Fitting a minibinder to alkylhydroperoxidase

The surface of alkylhydroperoxidase covered by this binder consisted of two helices and the loops beside them. Valine, alanine, leucine and isoleucine side chains formed a greasy patch, bordered by polar and charged residues, many of them acidic. The binder, a 72-residue miniprotein, began with its first helix lying against that patch.

Target sequence: MARITESKTGSTPFQRLLGHNPEVMNAWSNLGNVLERDALISADLKEQVRRTLAQGNGCEYCKAKGKPDDVHSDEKTSVAVALSEVFLKQKGTISDRQFQILEELFTEEEISELIAFITFTTASQYFGAMMRLEG

Starting binder sequence: GMTDEIAEVELPLARILFRLARDNGPGAPPPPPFDLSDPEDRRRLREILEAHEAWFRENYPDEYEELMRIVQ

Nothing was measured in a lab: every structure and every outcome here was computed. Each variant was made from the best design so far, initially the starting binder, and compared with it. The changed residues always belonged to the binder.

1. Leu11 to Ile altered a residue in the first helix that rested against the target's Val79, Ala82, Leu83, Gln98 and Ile101. Relative to the starting design, the variant was predicted to bind about the same, and it was not kept. Ile11 traded the target's Val79 for Val86, while binder Pro33 lost touch with target Glu85. The patch apparently accepted another hydrophobic side chain of equal size.

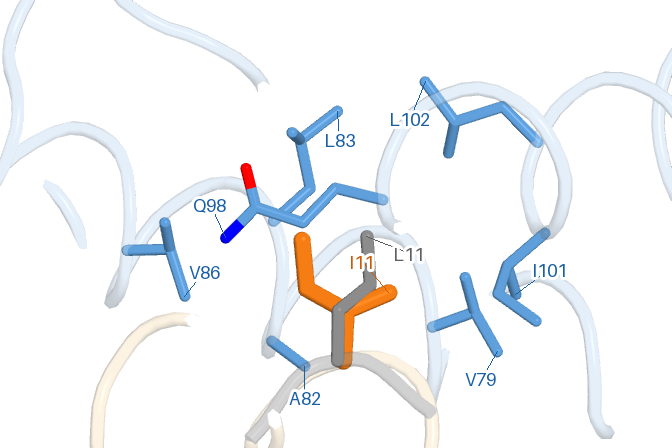
Leu11 to Ile, with the old side chain in gray, the new one in orange and target residues, including Val79, Ala82, Val86 and Ile101, in blue. Here and below, any dashes link polar atoms that lie close in one sampled model; a bond that most other predictions lack is treated as absent in the text.

2. Leu11 to Arg, Pro12 to Phe and Pro30 to Leu came together. Leu11 sat on the greasy patch, Pro12 touched target Ile101, and Pro30, in a loop, grazed target Val71 and His72. The variant's predicted affinity sank far below that of the starting design. It could not be placed reliably on the target. Burying a charge at position 11 was a plausible cause, though not an isolated one.

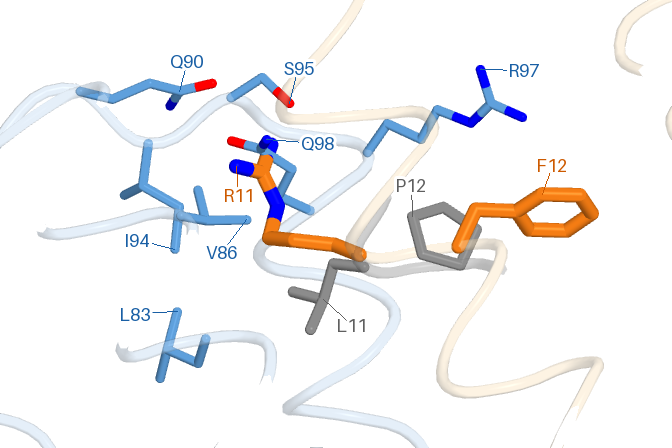
Leu11 to Arg and Pro12 to Phe, overlaid on the earlier pose near target Leu83, Val86 and Gln98.

3. Phe18 to Leu replaced a ring in the first helix that lay along the target's Ser73, Asp74 and Glu75. The prediction classed the change as affinity-reducing. No dependable bound structure emerged, but a branched leucine may have covered this stretch less well than a flat ring.

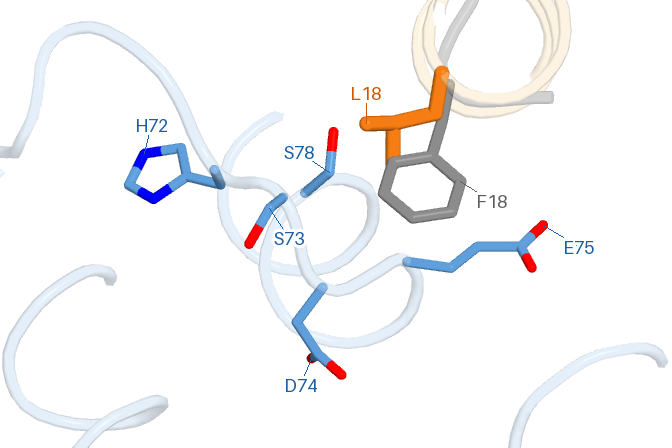
Phe18 to Leu beside target Ser73, Asp74 and Glu75.

4. Arg19 to Met took the charge from a first-helix residue that formed a salt bridge with target Glu75. Relative to the starting design, the variant was expected to bind far worse. Its position on the target was uncertain. Methionine cannot form a salt bridge, so the result suggested that pairing with this acidic border mattered.

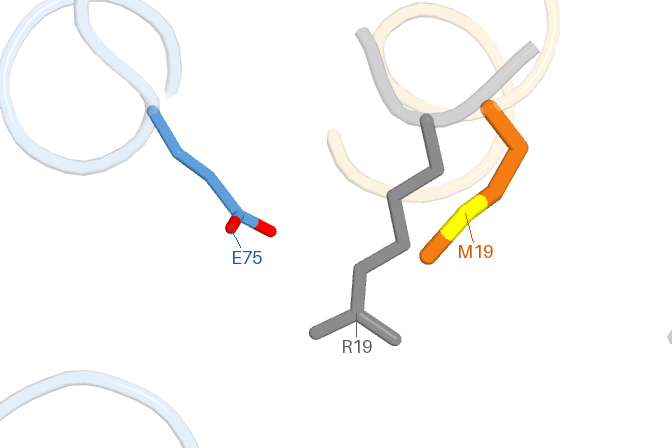
Arg19 to Met, overlaid on the earlier pose near target Glu75.

5. Arg15 to Ala shortened a first-helix side chain that lay across the target's Glu75, Val79 and Ile101 and made a salt bridge with its Glu104. Computed affinity fell below that of the starting design. The new contacts could not be established, but alanine was probably too short to cover the same surface.

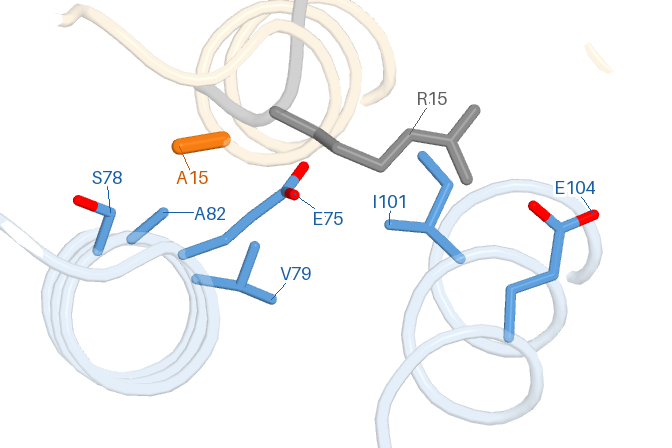
Arg15 to Ala among target Glu75, Val79, Ile101 and Glu104.

6. Pro33 to Asp changed a loop residue that leaned on target Glu85. This change was predicted to be affinity-reducing, so the starting design remained the best so far. The binder's placement was unresolved. Repulsion between the new aspartate and that glutamate was one possible explanation.

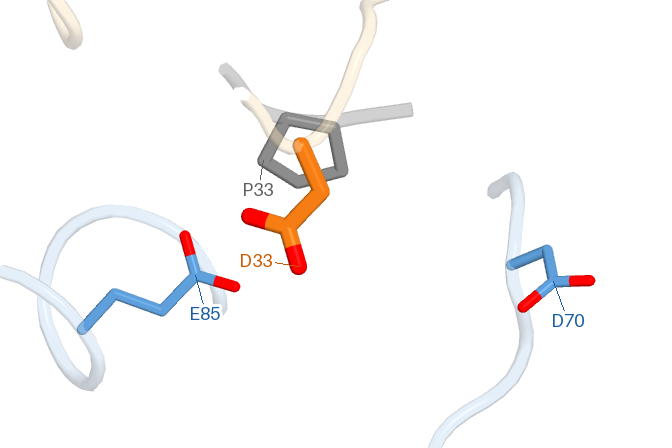
Pro33 to Asp, overlaid on the earlier pose near target Asp70 and Glu85.

7. Arg15 to Met replaced the arginine that spanned the target's Glu75, Val79 and Ile101 and paired with its Glu104. Relative to the starting design, the variant was predicted to bind better, and it became the best design so far. Met15 lay against target Val79, Ile101, Glu104 and Leu105, while binder Arg19 took over the salt bridge to Glu104. A long, flexible, nonpolar chain seemed to suit the patch, with a neighbor handling the charge.

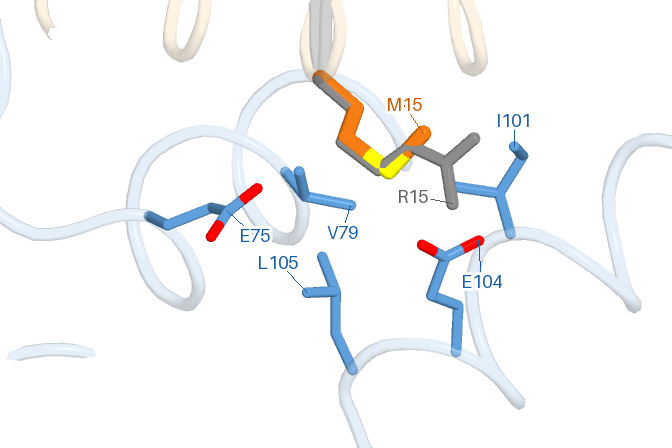
Arg15 to Met among target Val79, Ile101, Glu104 and Leu105.

8. Met15 to Leu, Phe18 to Lys and Glu63 to Gln were combined. Met15 covered the patch around target Ile101, Phe18 lay along target Ser73 to Glu75, and Glu63, in the third helix, brushed target Arg97. Modelled affinity dropped far below that of the best design so far. With no trustworthy structure, the loss could not be assigned, although removing the Phe18 ring had already been unfavorable in variant 3.

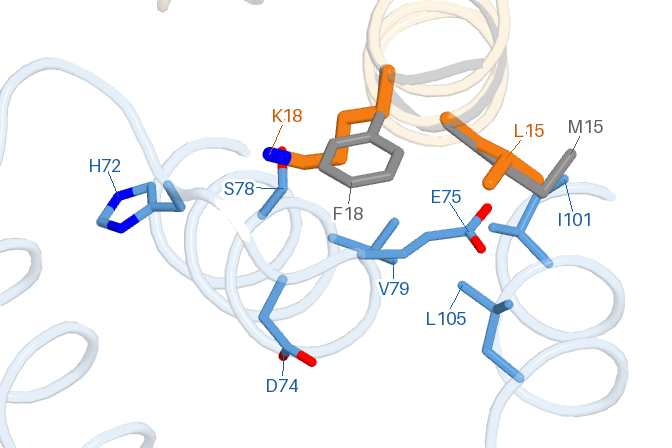
Phe18 to Lys and Met15 to Leu, overlaid on the earlier pose near target Asp74, Glu75, Val79 and Ile101.

9. Met15 to Lys exchanged the side chain touching target Val79, Ile101, Glu104 and Leu105 for a charged one of similar length. The prediction classed it as affinity-reducing. Lys15 made a salt bridge with target Glu104 but gave up the nonpolar contacts, which were apparently worth more.

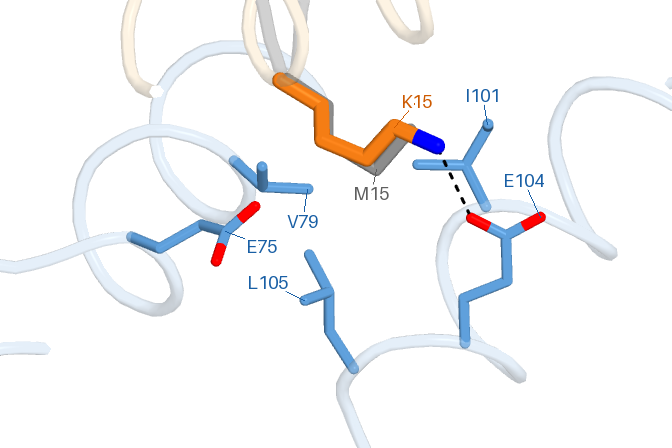
Met15 to Lys with target Val79, Ile101, Glu104 and Leu105.

10. Leu11 to Ala was joined by Arg42 to Gln and Ile48 to Phe. Leu11 sat in the greasy patch, whereas the other two, in the second helix, had no lasting contact with the target. Relative to the best design so far, the variant was expected to bind far worse. No reliable binding arrangement was found. Alanine probably left a gap at the interface, though the other changes could also have disturbed the binder's fold.

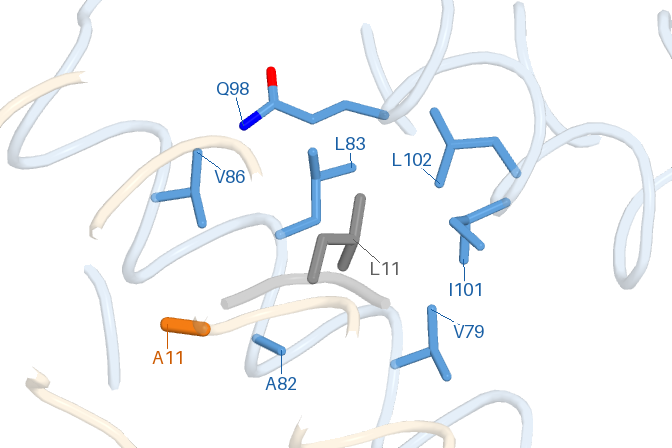
Leu11 to Ala, overlaid on the earlier pose near target Val79, Ala82, Leu83 and Ile101.

11. Ala7 to Gln changed a first-helix residue that had a backbone hydrogen bond with target Gln98. The variant's predicted affinity fell far below that of the best design so far. Its contacts were too uncertain to read. The helix may have run too close to the target here to make room for glutamine.

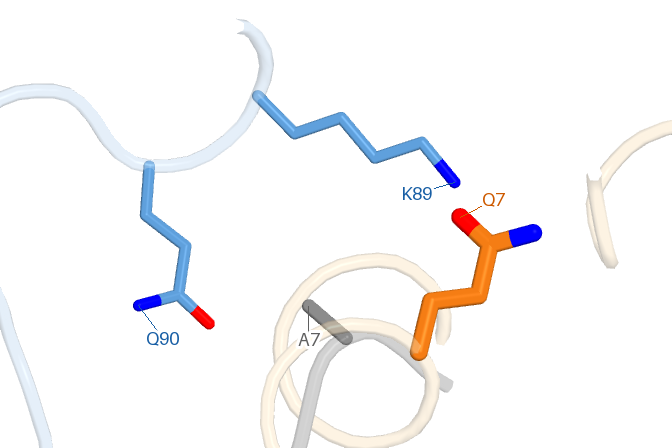
Ala7 to Gln, overlaid on the earlier pose near target Lys89 and Gln90.

12. Met15 to Asn put a shorter, polar side chain where methionine met target Val79, Ile101, Glu104 and Leu105. The change was computed to be strongly affinity-reducing. Asn15 hydrogen-bonded to target Glu75 and still touched Val79 and Ile101, but no longer reached Glu104 or Leu105. Binder Arg19 also lost its salt bridge with target Glu104. A new hydrogen bond seemed poor compensation for methionine's reach and greasiness.

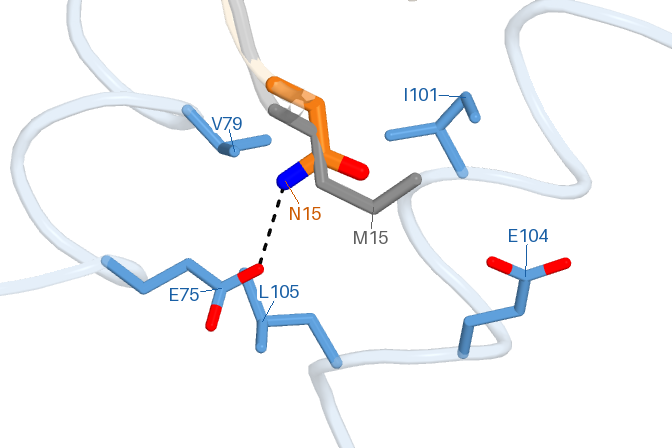
Met15 to Asn with target Glu75, Val79, Ile101 and Glu104.

13. Pro33 to Tyr placed an aromatic ring at the loop position resting on target Glu85. Relative to the best design so far, the variant was predicted to bind better, and Tyr33 was carried forward with Met15. The tyrosine lay against target Ala82 and Glu85 and hydrogen-bonded to Lys89. Next to it, binder Pro32 gained contact with target His72, Ser78 and Val81. The gain likely came from the loop becoming a broader binding surface beside the first helix.

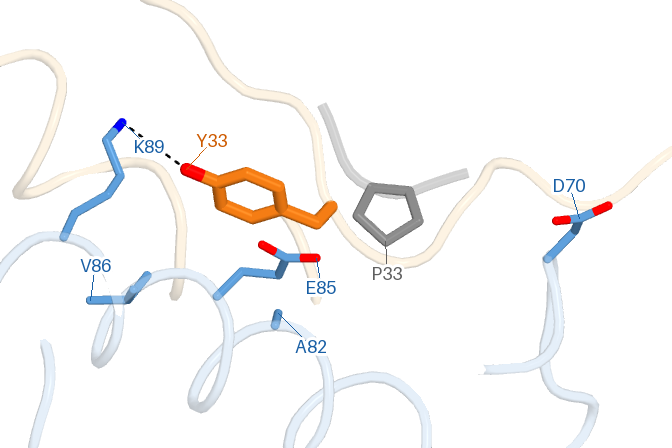
Pro33 to Tyr beside target Ala82, Glu85 and Lys89.

14. Glu10 to Lys, Ala21 to Asn and Glu63 to Tyr came together. In the first helix, Glu10 had a salt bridge with target Lys89 and Ala21 had no consistent target contact, while Glu63 skimmed target Arg97. Predicted affinity rose above that of the best design so far, and all three changes were kept. Lys10 lay against target Ala82, Glu85 and Val86, forming a salt bridge with Glu85. Asn21 stayed clear, and Tyr63 only grazed target Arg97 and Ile101. Binder Met2 settled onto target Glu85 and Lys89, while binder Pro12, Arg19 and Pro29 lost packing against target Arg97, Glu75 and Val71, respectively. Pairing with Glu85 may have helped, but no change was tested alone.

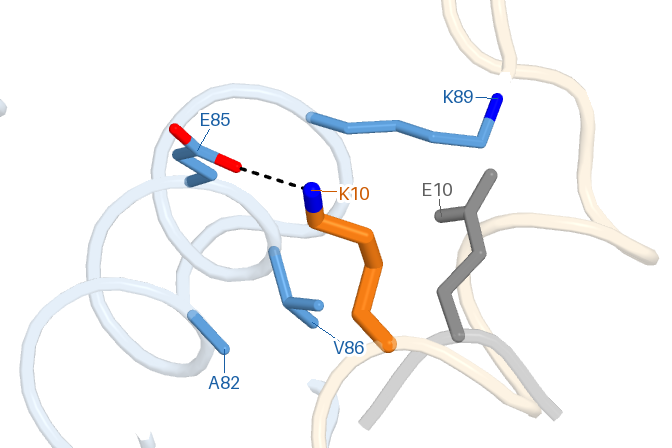
Glu10 to Lys with target Ala82, Glu85, Val86 and Lys89.

15. Thr3 to Glu, Glu8 to Leu and Tyr63 to Trp were combined. Thr3, in the opening loop, brushed target Lys89; Glu8, in the first helix, hydrogen-bonded to target Ser95; and Tyr63 grazed target Arg97 and Ile101. The prediction classed the set as affinity-reducing. Glu3 formed a salt bridge with target Lys89 and Trp63 leaned on target Arg97, but Leu8 made only glancing contacts. Binder Met2 lost its hold on target Glu85 and Lys89, which may have outweighed the additions.

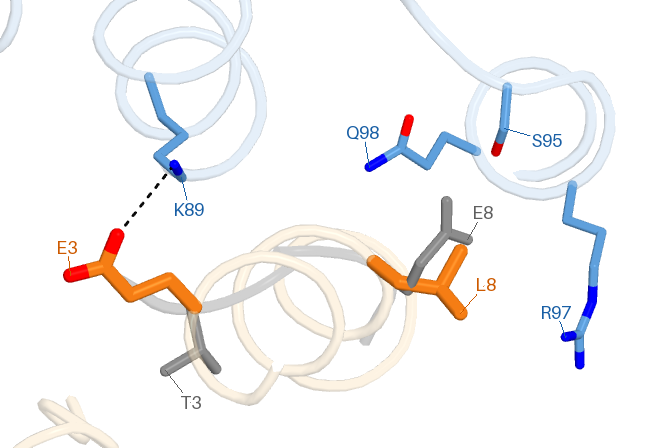
Glu8 to Leu and Thr3 to Glu near target Lys89, Ser95, Arg97 and Gln98.

16. Phe18 to His swapped the ring that by now touched target Ser73, Asp74, Glu75 and Ser78. Relative to the best design so far, the variant was expected to bind about the same, and Phe18 stayed. His18 still lay along target Ser73 to Glu75 and hydrogen-bonded to Ser78 and the backbone of His72, while binder Tyr33 lost contact with that target histidine. Set beside the leucine result, this suggested that a flat ring mattered more here than greasiness.

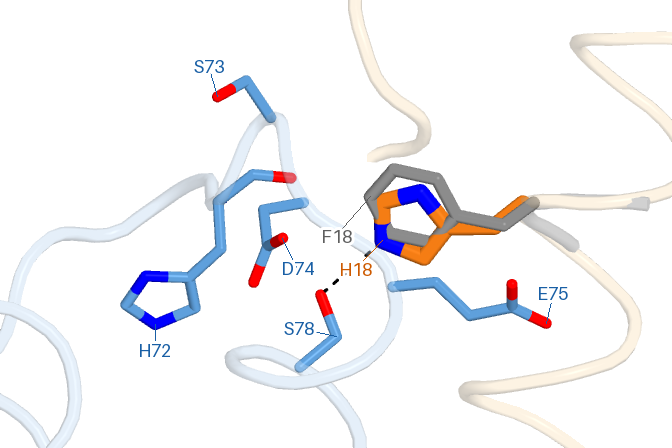
Phe18 to His beside target His72, Ser73, Asp74, Glu75 and Ser78.

17. Thr3 to Gln, Met15 to Phe and Pro30 to Thr came together. Thr3 skimmed target Lys89, Met15 touched target Ile101, Glu104 and Leu105, and Pro30 rested on target Val71. Modelled affinity sank far below that of the best design so far. Gln3 and Thr30 kept the old contacts, and Phe15 even added target Val79, but binder Met2 came away from target Glu85 and Lys89. The contacts did not readily explain so large a drop.

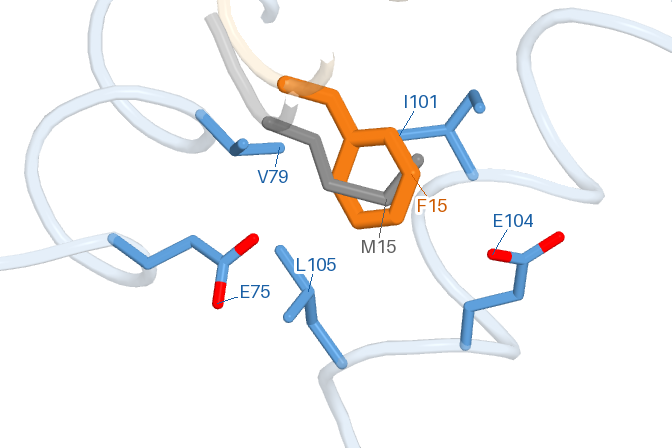
Met15 to Phe among target Val79, Ile101, Glu104 and Leu105.

18. Asp4 to Glu, Glu8 to Asp and Lys10 to Ser all fell in the first helix. Asp4 had a salt bridge with target Lys89, Glu8 hydrogen-bonded to target Ser95, and Lys10 paired with target Glu85 while touching Ala82 and Val86. The combination was predicted to be affinity-reducing. Glu4 lost its partner, Ser10 only brushed target Val86 and Gln98, and binder Met2 again let go. Asp8 kept the hydrogen bond and added a salt bridge with target Arg97, while binder Asp35 paired with target Lys89. The losses around target Glu85 and Lys89 probably outweighed these gains, though no single change could be blamed.

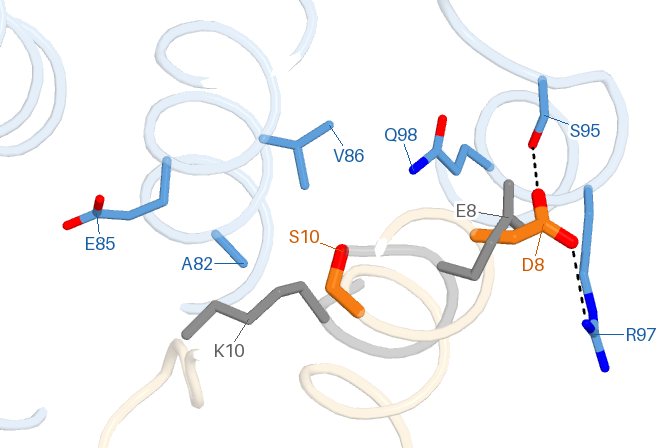
Glu8 to Asp and Lys10 to Ser near target Glu85, Val86, Ser95 and Arg97.

19. Glu8 to Val replaced the side chain that hydrogen-bonded to target Ser95. Predicted affinity stayed about level with the best design so far, and the change was not kept. Val8 only grazed target Arg97 and Gln98. Binder Met2 gained contact with target Val86, and binder Lys10 lost its packing against target Glu85. The hydrogen bond to Ser95 appeared to contribute little.

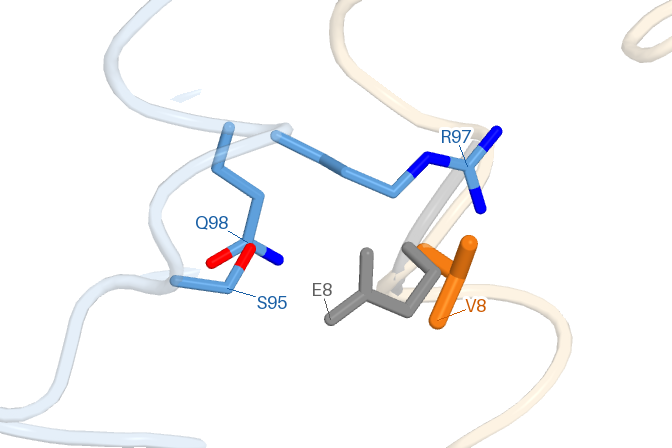
Glu8 to Val near target Ser95, Arg97 and Gln98.

The best design overall was variant 14, carrying Glu10 to Lys, Arg15 to Met, Ala21 to Asn, Pro33 to Tyr and Glu63 to Tyr. It was predicted to bind far better than the starting design, and its interface was modelled with confidence.

Final binder sequence: GMTDEIAEVKLPLAMILFRLNRDNGPGAPPPPYFDLSDPEDRRRLREILEAHEAWFRENYPDYYEELMRIVQ

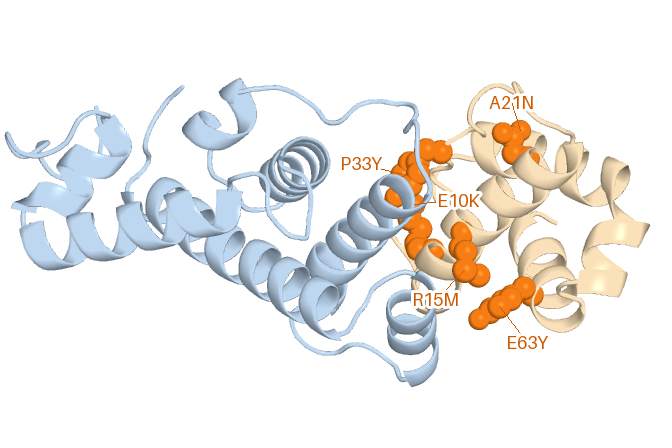
The whole final complex, with the target in pale blue, the binder in pale orange and the side chains that differ from the start as orange spheres.

Against this target, the predictions favored a binder helix that covered the greasy patch with nonpolar side chains. Leucine or isoleucine served at position 11. At position 15, methionine did better than arginine, lysine or asparagine, and alanine fell short even of arginine. Around that core, the predictions favored a small alanine at 7, a flat ring such as phenylalanine or histidine at 18, and arginine at 19 to pair with the target's Glu75 and Glu104.

Near the target's Glu85 and Lys89, they favored tyrosine at binder position 33. Lysine at 10 and the contacts of binder Met2 also accompanied better predicted binding, though neither was isolated, and position 8 tolerated valine in place of glutamate. The changes to avoid, by these predictions, were glutamine at 7, a short or charged residue at 15, loss of the ring at 18 or the charge at 19, aspartate at 33 and, less certainly, a tiny or charged residue at 11.